Target, a Deinococcus Clp protease N-terminal domain-containing protein: MISEHLQLAIGRAAAHAREAGHEYVTQEHLLLALTHDPEALEALLALGADVEALREALETELGALEVVPGSEPDFTLGLHRVVQGAVLQLHASGKGTQEADGARVLVELLEEPDSPARAALEAQGSTGWTCSITSRMAWPRSKAAAANAMWLG

Starting binder, a nanobody (VHH): QVQLQESGGGLVQAGGSLRLSCAVSGSILVPLNMGWYRQAPGKQREFVASIDLLGSANYRDSVKGRFTISRDNAKNTVYLQMNSLKPEDTAVYYCNARVLLLGSDKPVARYWGQGTQVTVSS

Predicted structure:
Amino acid sequence: MISEHLQLAIGRAAAHAREAGHEYVTQEHLLLALTHDPEALEALLALGADVEALREALETELGALEVVPGSEPDFTLGLHRVVQGAVLQLHASGKGTQEADGARVLVELLEEPDSPARAALEAQGSTGWTCSITSRMAWPRSKAAAANAMWLG
Amino acid sequence: QVQLQESGGGLVQAGGSLRLSCAVSGSILVPLNMGWYRQAPGKQREFVASIDLLGSANYRDSVKGRFTISRDNAKNTVYLQMNSLKPEDTAVYYCNARVLLLGSDKPVARYWGQGTQVTVSS
Repeated sequence: MISEHLQLAIGRAAAHAREAGHEYVTQEHLLLALTHDPEALEALLALGADVEALREALETELGALEVVPGSEPDFTLGLHRVVQGAVLQLHASGKGTQEADGARVLVELLEEPDSPARAALEAQGSTGWTCSITSRMAWPRSKAAAANAMWLG
Repeated sequence: QVQLQESGGGLVQAGGSLRLSCAVSGSILVPLNMGWYRQAPGKQREFVASIDLLGSANYRDSVKGRFTISRDNAKNTVYLQMNSLKPEDTAVYYCNARVLLLGSDKPVARYWGQGTQVTVSS
């Protein structure tokens, strides 16, 4: 299940892309929307992120995207993957009756190969927390992810 | 699979009101944009109203001020409150939703209900 806060964050990302004339709703649109989501914001702050610097970097990056007037933005496969991944993580850990929230999606975003979320934070100089998040995050992972032996569930 | 189920249609006198409902059901899903279209006999299907996840609504000009679209995100349900009904509002009303499916490998798709008849007598 998807929490109401996470639904609103997805809605913010989609509205942003539509209003800006962007062809796609991307992981970066979702990350920016998540900086205003209560659960994701709390997680970012607990990890030591400079959230305003993150918002500014994302706004600059997204503001440079090509404008394609009049199109209804499609969701990228990468966005779908991270949202679906947050739901599947709950089911794999036996918590399938709990709602996926913005904090779980943030975890999925940060664990993406060549993560745009990590790249956005690294570009602004928030170097220390990215290493901490990839090596010491304590949240449930799928059985396949546990085989890599670096995560505490 | 995704199902859209309309209800609330019927026969009403001019000046009357009806409230249409449409529930989106299926596996784990997020209805993105939801809305209503209508088709009168011998005419093309036309847009009536839509609403996004944030509650931002759009209306066909001929229904502004008389119709109100709303949604309940906890129930994945969209409503159309139709007031001051006129004979020209007579049509089959179709629910429409763009849906993000989280329990399958199928990404975003658009779904339609089977329609509900609204008849406004003069």

The site comprised two helical stretches of the target, Glu4 to Arg18 and Leu77 to Leu88, together with its N-terminus and the Glu72 to Thr76 loop. Numbering is sequential along each chain and follows no antibody scheme. All structures and effects were computed, and none was measured experimentally. Each mutant was built on the baseline, the best design up to that point.

## Mutant 1

The edits were p.Asn33Arg + p.Leu54Phe. In the binder, CDR1 Asn33 grazed target Glu72, and CDR2 Leu54 lay against target Leu8, Gly11 and Arg12. The pair was predicted to reduce affinity sharply, and no reliable complex emerged. Arginine may have been repelled by target Arg18, or phenylalanine may have crowded the helix.

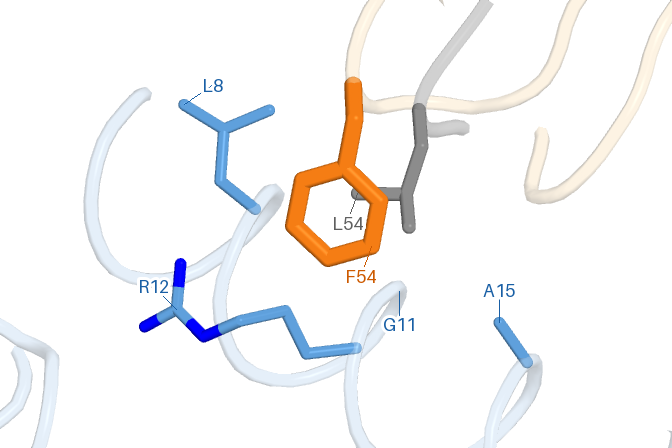
The p.Leu54Phe edit beside target Leu8, Gly11 and Arg12, with the old side chain gray, the new one orange and target residues blue. The close-ups each come from a single predicted structure, whose polar contacts are dashed; the text goes by what most predictions agree on, which may be fewer bonds.

## Mutant 2

The binder was changed by p.Pro107Ser, at a CDR3 proline that only brushed target Leu77 and His80. Enhanced binding was predicted. Serine settled against His80, perhaps because removing the proline ring freed the backbone. This mutant became the baseline.

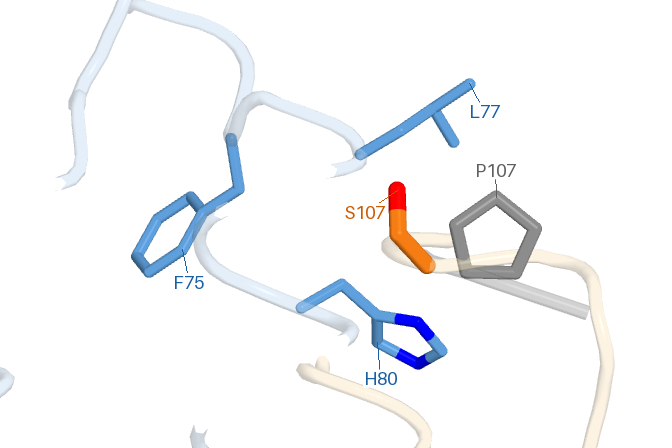
The p.Pro107Ser edit near target Phe75, Leu77 and His80.

## Mutant 3

The edit p.Leu32Ile replaced a CDR1 leucine resting on target Phe75. Carrying it, the binder was predicted to bind far worse than the baseline, with no dependable placement. Isoleucine branches closer to the backbone, which may have been awkward among these neighbors.

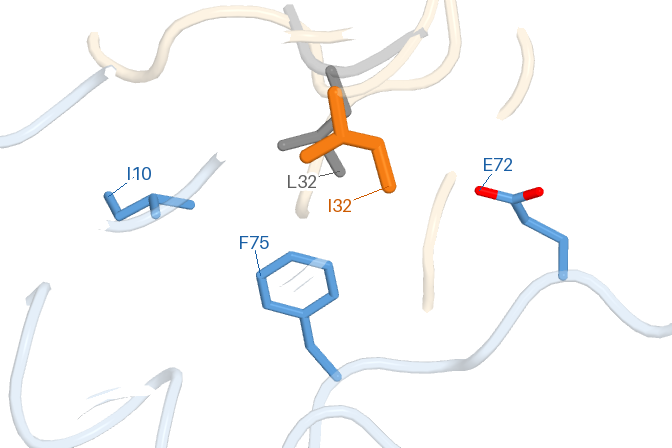
The p.Leu32Ile edit overlaid on the baseline pose, with target Ile10, Glu72 and Phe75.

## Mutant 4

In p.Val30Phe + p.Leu32Ile, the same leucine was changed along with CDR1 Val30, which lightly touched target Ile2 and Gln7. This binder underperformed the baseline in predicted binding.

Phe30 covered target Ile2, Gln7 and Ile10, while Ile32 retained Phe75. Binder Leu29 gained target Gln84 and Val87, and binder Leu100 gained His80. However, binder Leu102 lost Ile2, Val83 and a backbone hydrogen bond to Gln84, possibly outweighing those gains. The pair was set aside.

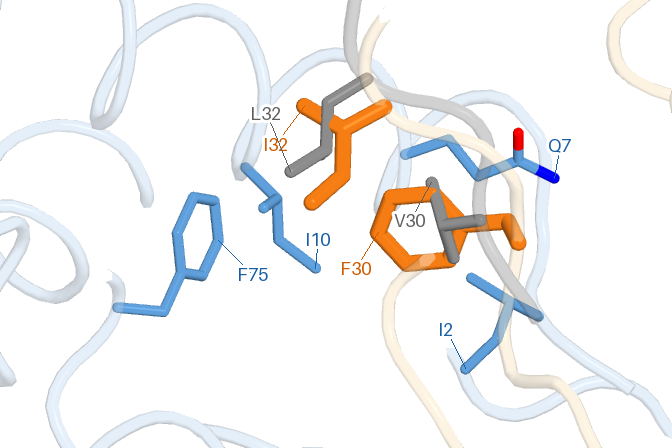
The p.Val30Phe + p.Leu32Ile edits beside target Ile2, Gln7, Ile10 and Phe75.

## Mutant 5

The edits p.Asp105Ser + p.Lys106Gln lay in CDR3, where Asp105 had no steady partner and Lys106 skimmed target His80. With both made, the binder was expected to bind about equally well. Each new residue only grazed His80, suggesting that these positions contributed little. The baseline was retained.

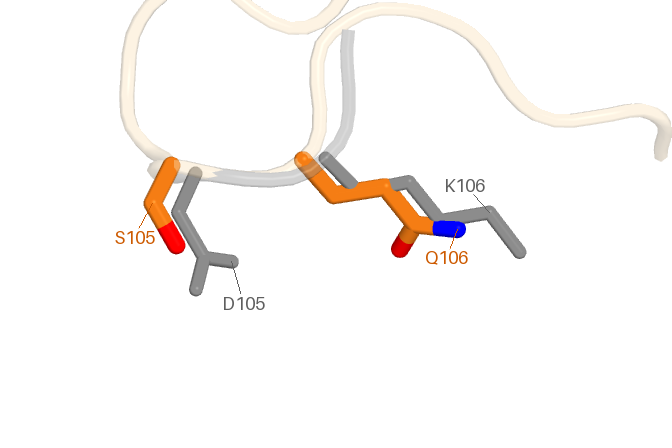
The p.Asp105Ser + p.Lys106Gln edits, with no target residue close enough to draw.

## Mutant 6

The edits p.Asp52Asn + p.Ser107Asp altered CDR2 Asp52, salt-bridged to target Arg18, and CDR3 Ser107, which contacted target His80. Predicted affinity decreased greatly, and the binder's position became uncertain. Neutralizing the salt bridge or adding an acid near target Asp74 could each have been responsible.

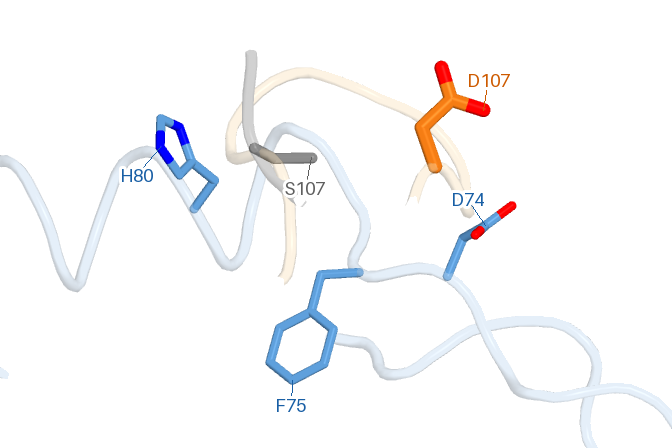
The p.Ser107Asp edit overlaid on the baseline pose, with target Asp74, Phe75 and His80.

## Mutant 7

In p.Leu54Met + p.Ser104Arg, the leucine lying across target Leu8, Gly11 and Arg12 was replaced, as was a CDR3 serine at the fringe of target His80 and Gln84. The change was computed to be strongly affinity-reducing and gave no convincing complex. Flexible methionine may have fitted the helix less snugly, although the bulky arginine could equally have interfered.

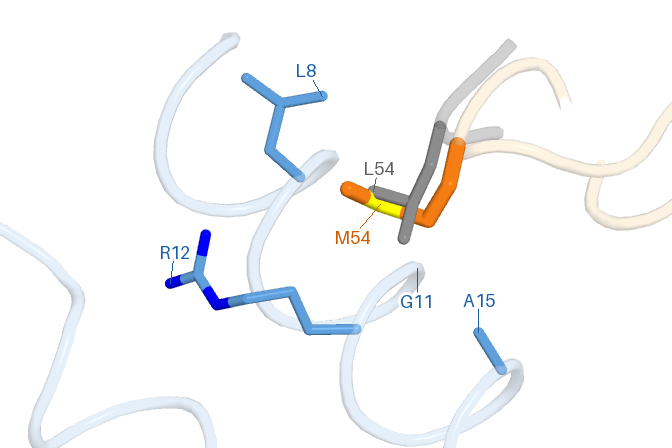
The p.Leu54Met edit beside target Leu8, Gly11, Arg12 and Ala15.

## Mutant 8

The binder was changed by p.Asn33Asp + p.Leu53Pro. Asn33 had faint contact with target Arg18 and Glu72, and CDR2 Leu53 rested on target Gln7, Ile10 and Gly11. The predicted consequence was enhanced binding.

Asp33 formed a salt bridge with Arg18, while Pro53 touched only Gly11. Binder Arg110 gained a salt bridge to Glu72, and the backbone hydrogen bond to Gln84 passed from binder Leu102 to Gly103. The new charge pairs plausibly outweighed the proximity of Asp33 to Glu72 and of binder Asp52 to target Glu19. Both edits entered the baseline.

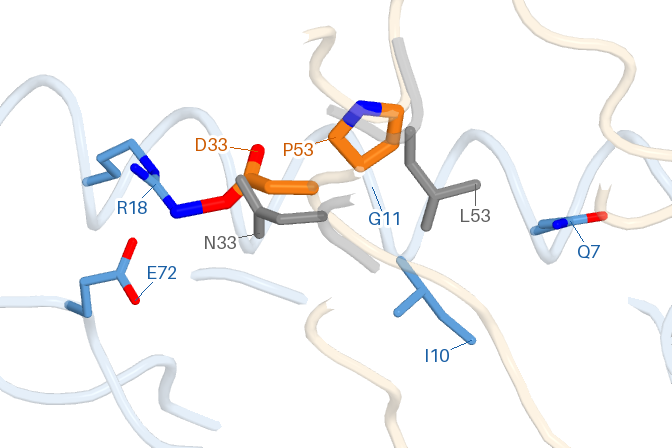
The p.Asn33Asp + p.Leu53Pro edits near target Gln7, Ile10, Gly11, Arg18 and Glu72.

## Mutant 9

The single edit p.Val30Phe replaced a valine that now rested against target Gln7. Carrying it, the binder was predicted to bind much worse than the baseline. The binder shifted, and Phe30 met target Ile2 and Val83. Binder Ile28 lost target Val87, and binder Arg98 lost its packing against Glu72. The ring apparently could not be accommodated in the existing arrangement.

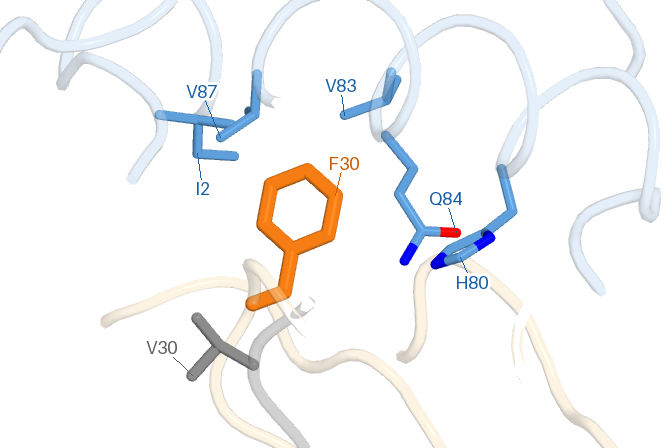
The p.Val30Phe edit near target Ile2, Val83 and Val87, with the baseline binder overlaid on the mutant's pose.

## Mutant 10

The edit p.Asp33Asn removed the charge that paired with target Arg18 and lay near target Glu72. This binder fell far short of the baseline in predicted binding and lacked a trustworthy placement. With Pro53 still present, the result suggested that the proline-containing design depended on the acid at position 33.

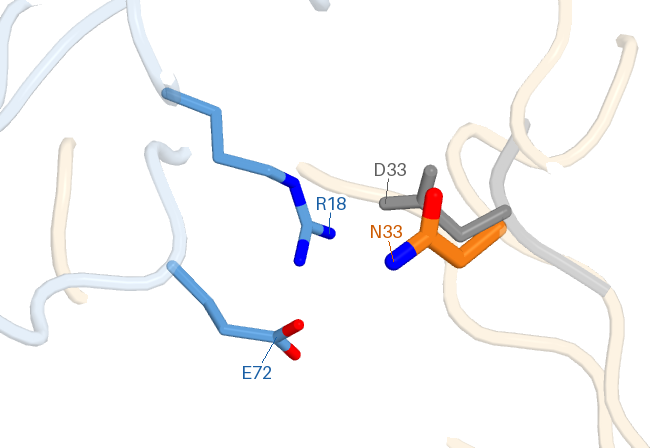
The p.Asp33Asn edit overlaid on the baseline pose, with target Arg18 and Glu72.

## Mutant 11

The edits were p.Asp52Trp + p.Arg98Lys. Asp52 lay near target Glu19. CDR3 Arg98, though close to target Arg18, lay against and salt-bridged Glu72 and hydrogen-bonded to the Pro73 backbone. With these edits, binding was expected to be far worse, and no credible complex was found. Lysine kept the charge but probably could not reproduce arginine's multiple bonds, and tryptophan added considerable bulk.

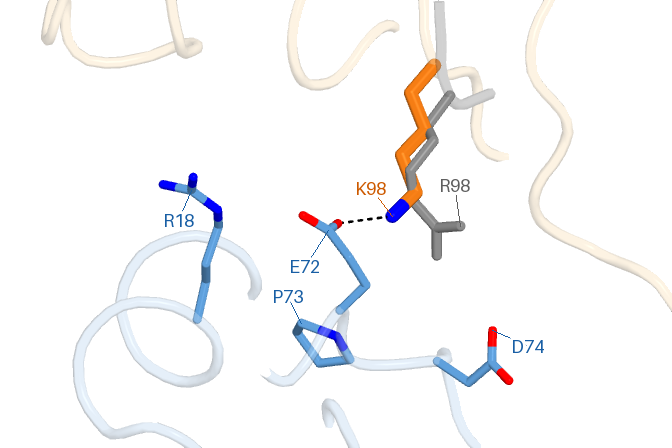
The p.Arg98Lys edit beside target Arg18, Glu72, Pro73 and Asp74.

## Mutant 12

The pair p.Val30Phe + p.Leu32Ile was applied to the baseline containing Asp33 and Pro53, where Val30 contacted target Gln7 and Leu32 contacted target Phe75. Predicted affinity increased, and this mutant became the baseline.

Phe30 spread over target Ile2, Gln7 and Ile10, and Ile32 kept Phe75. Binder Leu29 gained Gln84 and Val87, and Leu100 gained His80, while binder Ile28 lost Val87 and Leu102 lost Val83. Since Phe30 alone had fared poorly on the same baseline, Ile32 apparently helped to accommodate it. The contrast with mutant 4 may have arisen because Pro53 vacated Gln7 and Ile10, or because Gly103 now held the bond to Gln84.

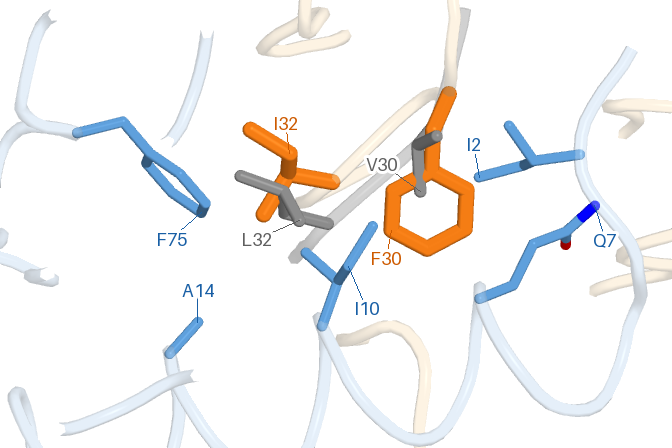
The p.Val30Phe + p.Leu32Ile edits among target Ile2, Gln7, Ile10, Ala14 and Phe75.

## Mutant 13

In p.Pro53Tyr + p.Arg98His, the proline against target Gly11 and the arginine bonded to target Glu72 and Pro73 were replaced. The change was predicted to reduce affinity severely, leaving the binding mode unresolved. Tyrosine may have been too large so near the helix, and histidine too short and weakly charged to hold the loop.

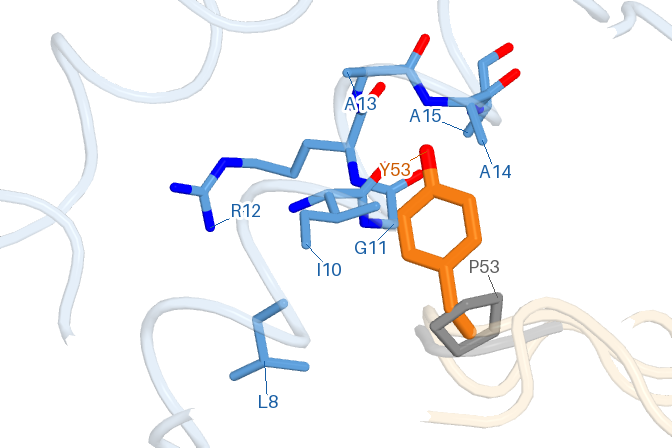
The p.Pro53Tyr edit overlaid on the baseline pose, with target Ile10, Gly11 and Ala14.

## Mutant 14

The binder was changed by p.Ile28Asn + p.Ser104Asn. CDR1 Ile28 only brushed target Met1, and Ser104 skimmed target His80 and Gln84. Major impairment was predicted, with no reliable placement. Such slight contacts did not explain so large an effect.

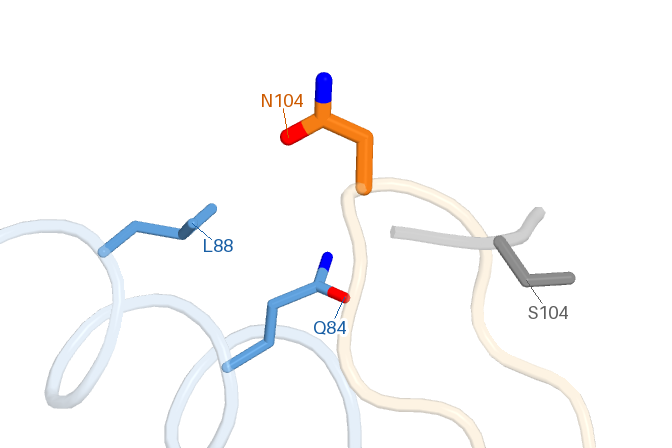
The p.Ser104Asn edit overlaid on the baseline pose, with target Gln84 and Leu88.

## Mutant 15

The edits p.Leu101Ala + p.Gly103Ser affected CDR3 residues with backbone hydrogen bonds to target His80 and Gln84, respectively. Carrying them, the binder was computed to bind far worse. Ala101 kept its bond, but Ser103 merely grazed Gln84, and binder Leu102 traded packing against Gln84 for a backbone bond. The loop may have needed glycine's flexibility or leucine's bulk.

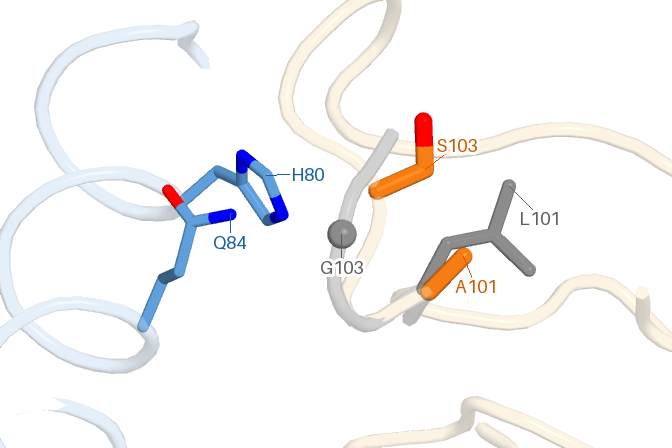
The p.Leu101Ala + p.Gly103Ser edits beside target His80 and Gln84.

## Mutant 16

The edits p.Phe30Ile + p.Arg98Asn removed the ring covering target Ile2, Gln7 and Ile10 and the arginine holding target Glu72 and Pro73. This binder greatly underperformed the baseline in predicted binding and yielded no dependable complex. Reduced hydrophobic coverage and the missing salt bridge were both plausible causes.

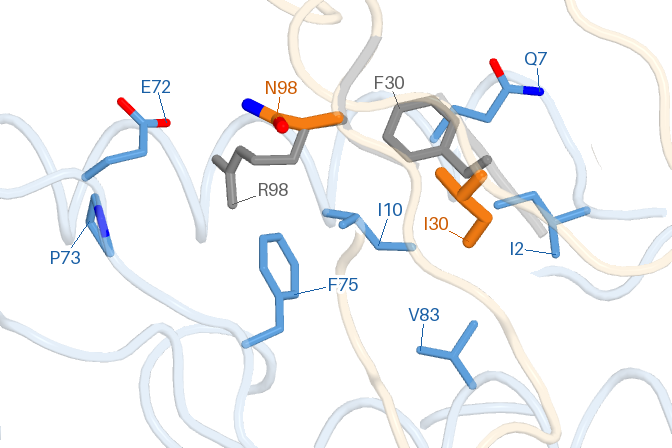
The p.Phe30Ile + p.Arg98Asn edits overlaid on the baseline pose, with target Ile2, Gln7, Ile10, Glu72 and Pro73.

## Mutant 17

The edits were p.Pro53His + p.Leu102His. Pro53 sat against target Gly11, and CDR3 Leu102 against target Met1 and Gln84. With both made, the binder was expected to bind much worse, and it could not be placed with confidence. Polar rings probably suited one or both of these close contacts poorly.

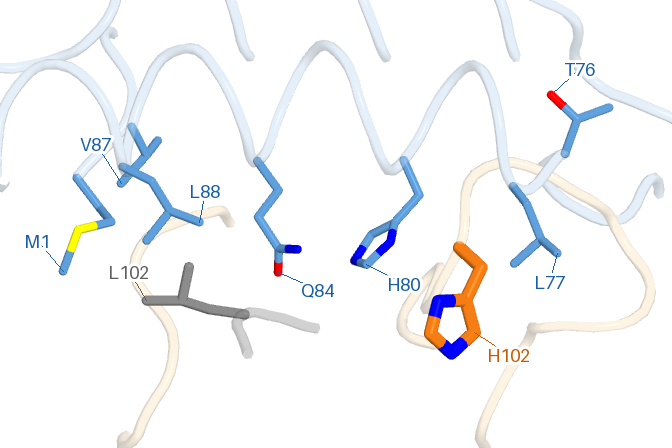
The p.Leu102His edit overlaid on the baseline pose, with target Met1, His80, Gln84 and Val87.

## The final design

The best design was mutant 12, carrying p.Val30Phe + p.Leu32Ile + p.Asn33Asp + p.Leu53Pro + p.Pro107Ser. It had a confidently modelled interface and was predicted to bind far better than the starting nanobody.

Final sequence: QVQLQESGGGLVQAGGSLRLSCAVSGSILFPIDMGWYRQAPGKQREFVASIDPLGSANYRDSVKGRFTISRDNAKNTVYLQMNSLKPEDTAVYYCNARVLLLGSDKSVARYWGQGTQVTVSS

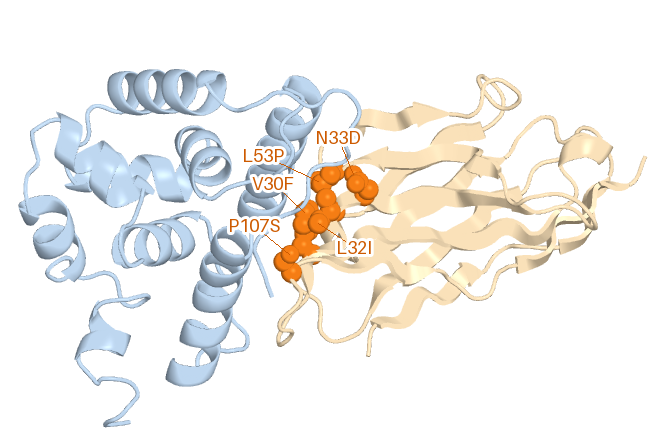
The final complex, with the target pale blue, the binder pale orange and side chains differing from the start shown as orange spheres.

The predictions favored hydrophobic coverage of the target's helices: binder Leu29 on Gln84 and Val87, Phe30 on Ile2, Gln7 and Ile10, Pro53 and Leu54 around Gly11, and Leu102 on Met1 and Gln84. Binder Ile32, Leu100 and Val108 gathered around target Phe75. Phe30 and Ile32 were favored only together, and only once Asp33 and Pro53 were present.

The preferred charges were acids at binder positions 33 and 52, near target Arg18, and arginine at 98 for target Glu72 and Pro73. In the final model, Asp52 held the Arg18 salt bridge. In CDR3, Leu101 and Gly103 supplied backbone bonds to target His80 and Gln84, and Ser107 contacted His80 and bonded to the Phe75 backbone. Positions 105 and 106 tolerated the polar replacements tried.

The predictions argued against neutralizing binder Asp33 or Asp52, replacing Arg98, Leu54 or Gly103, and placing aromatic rings at position 53. Apart from Asp33, these cautions came from paired edits, so the individual costs remained uncertain.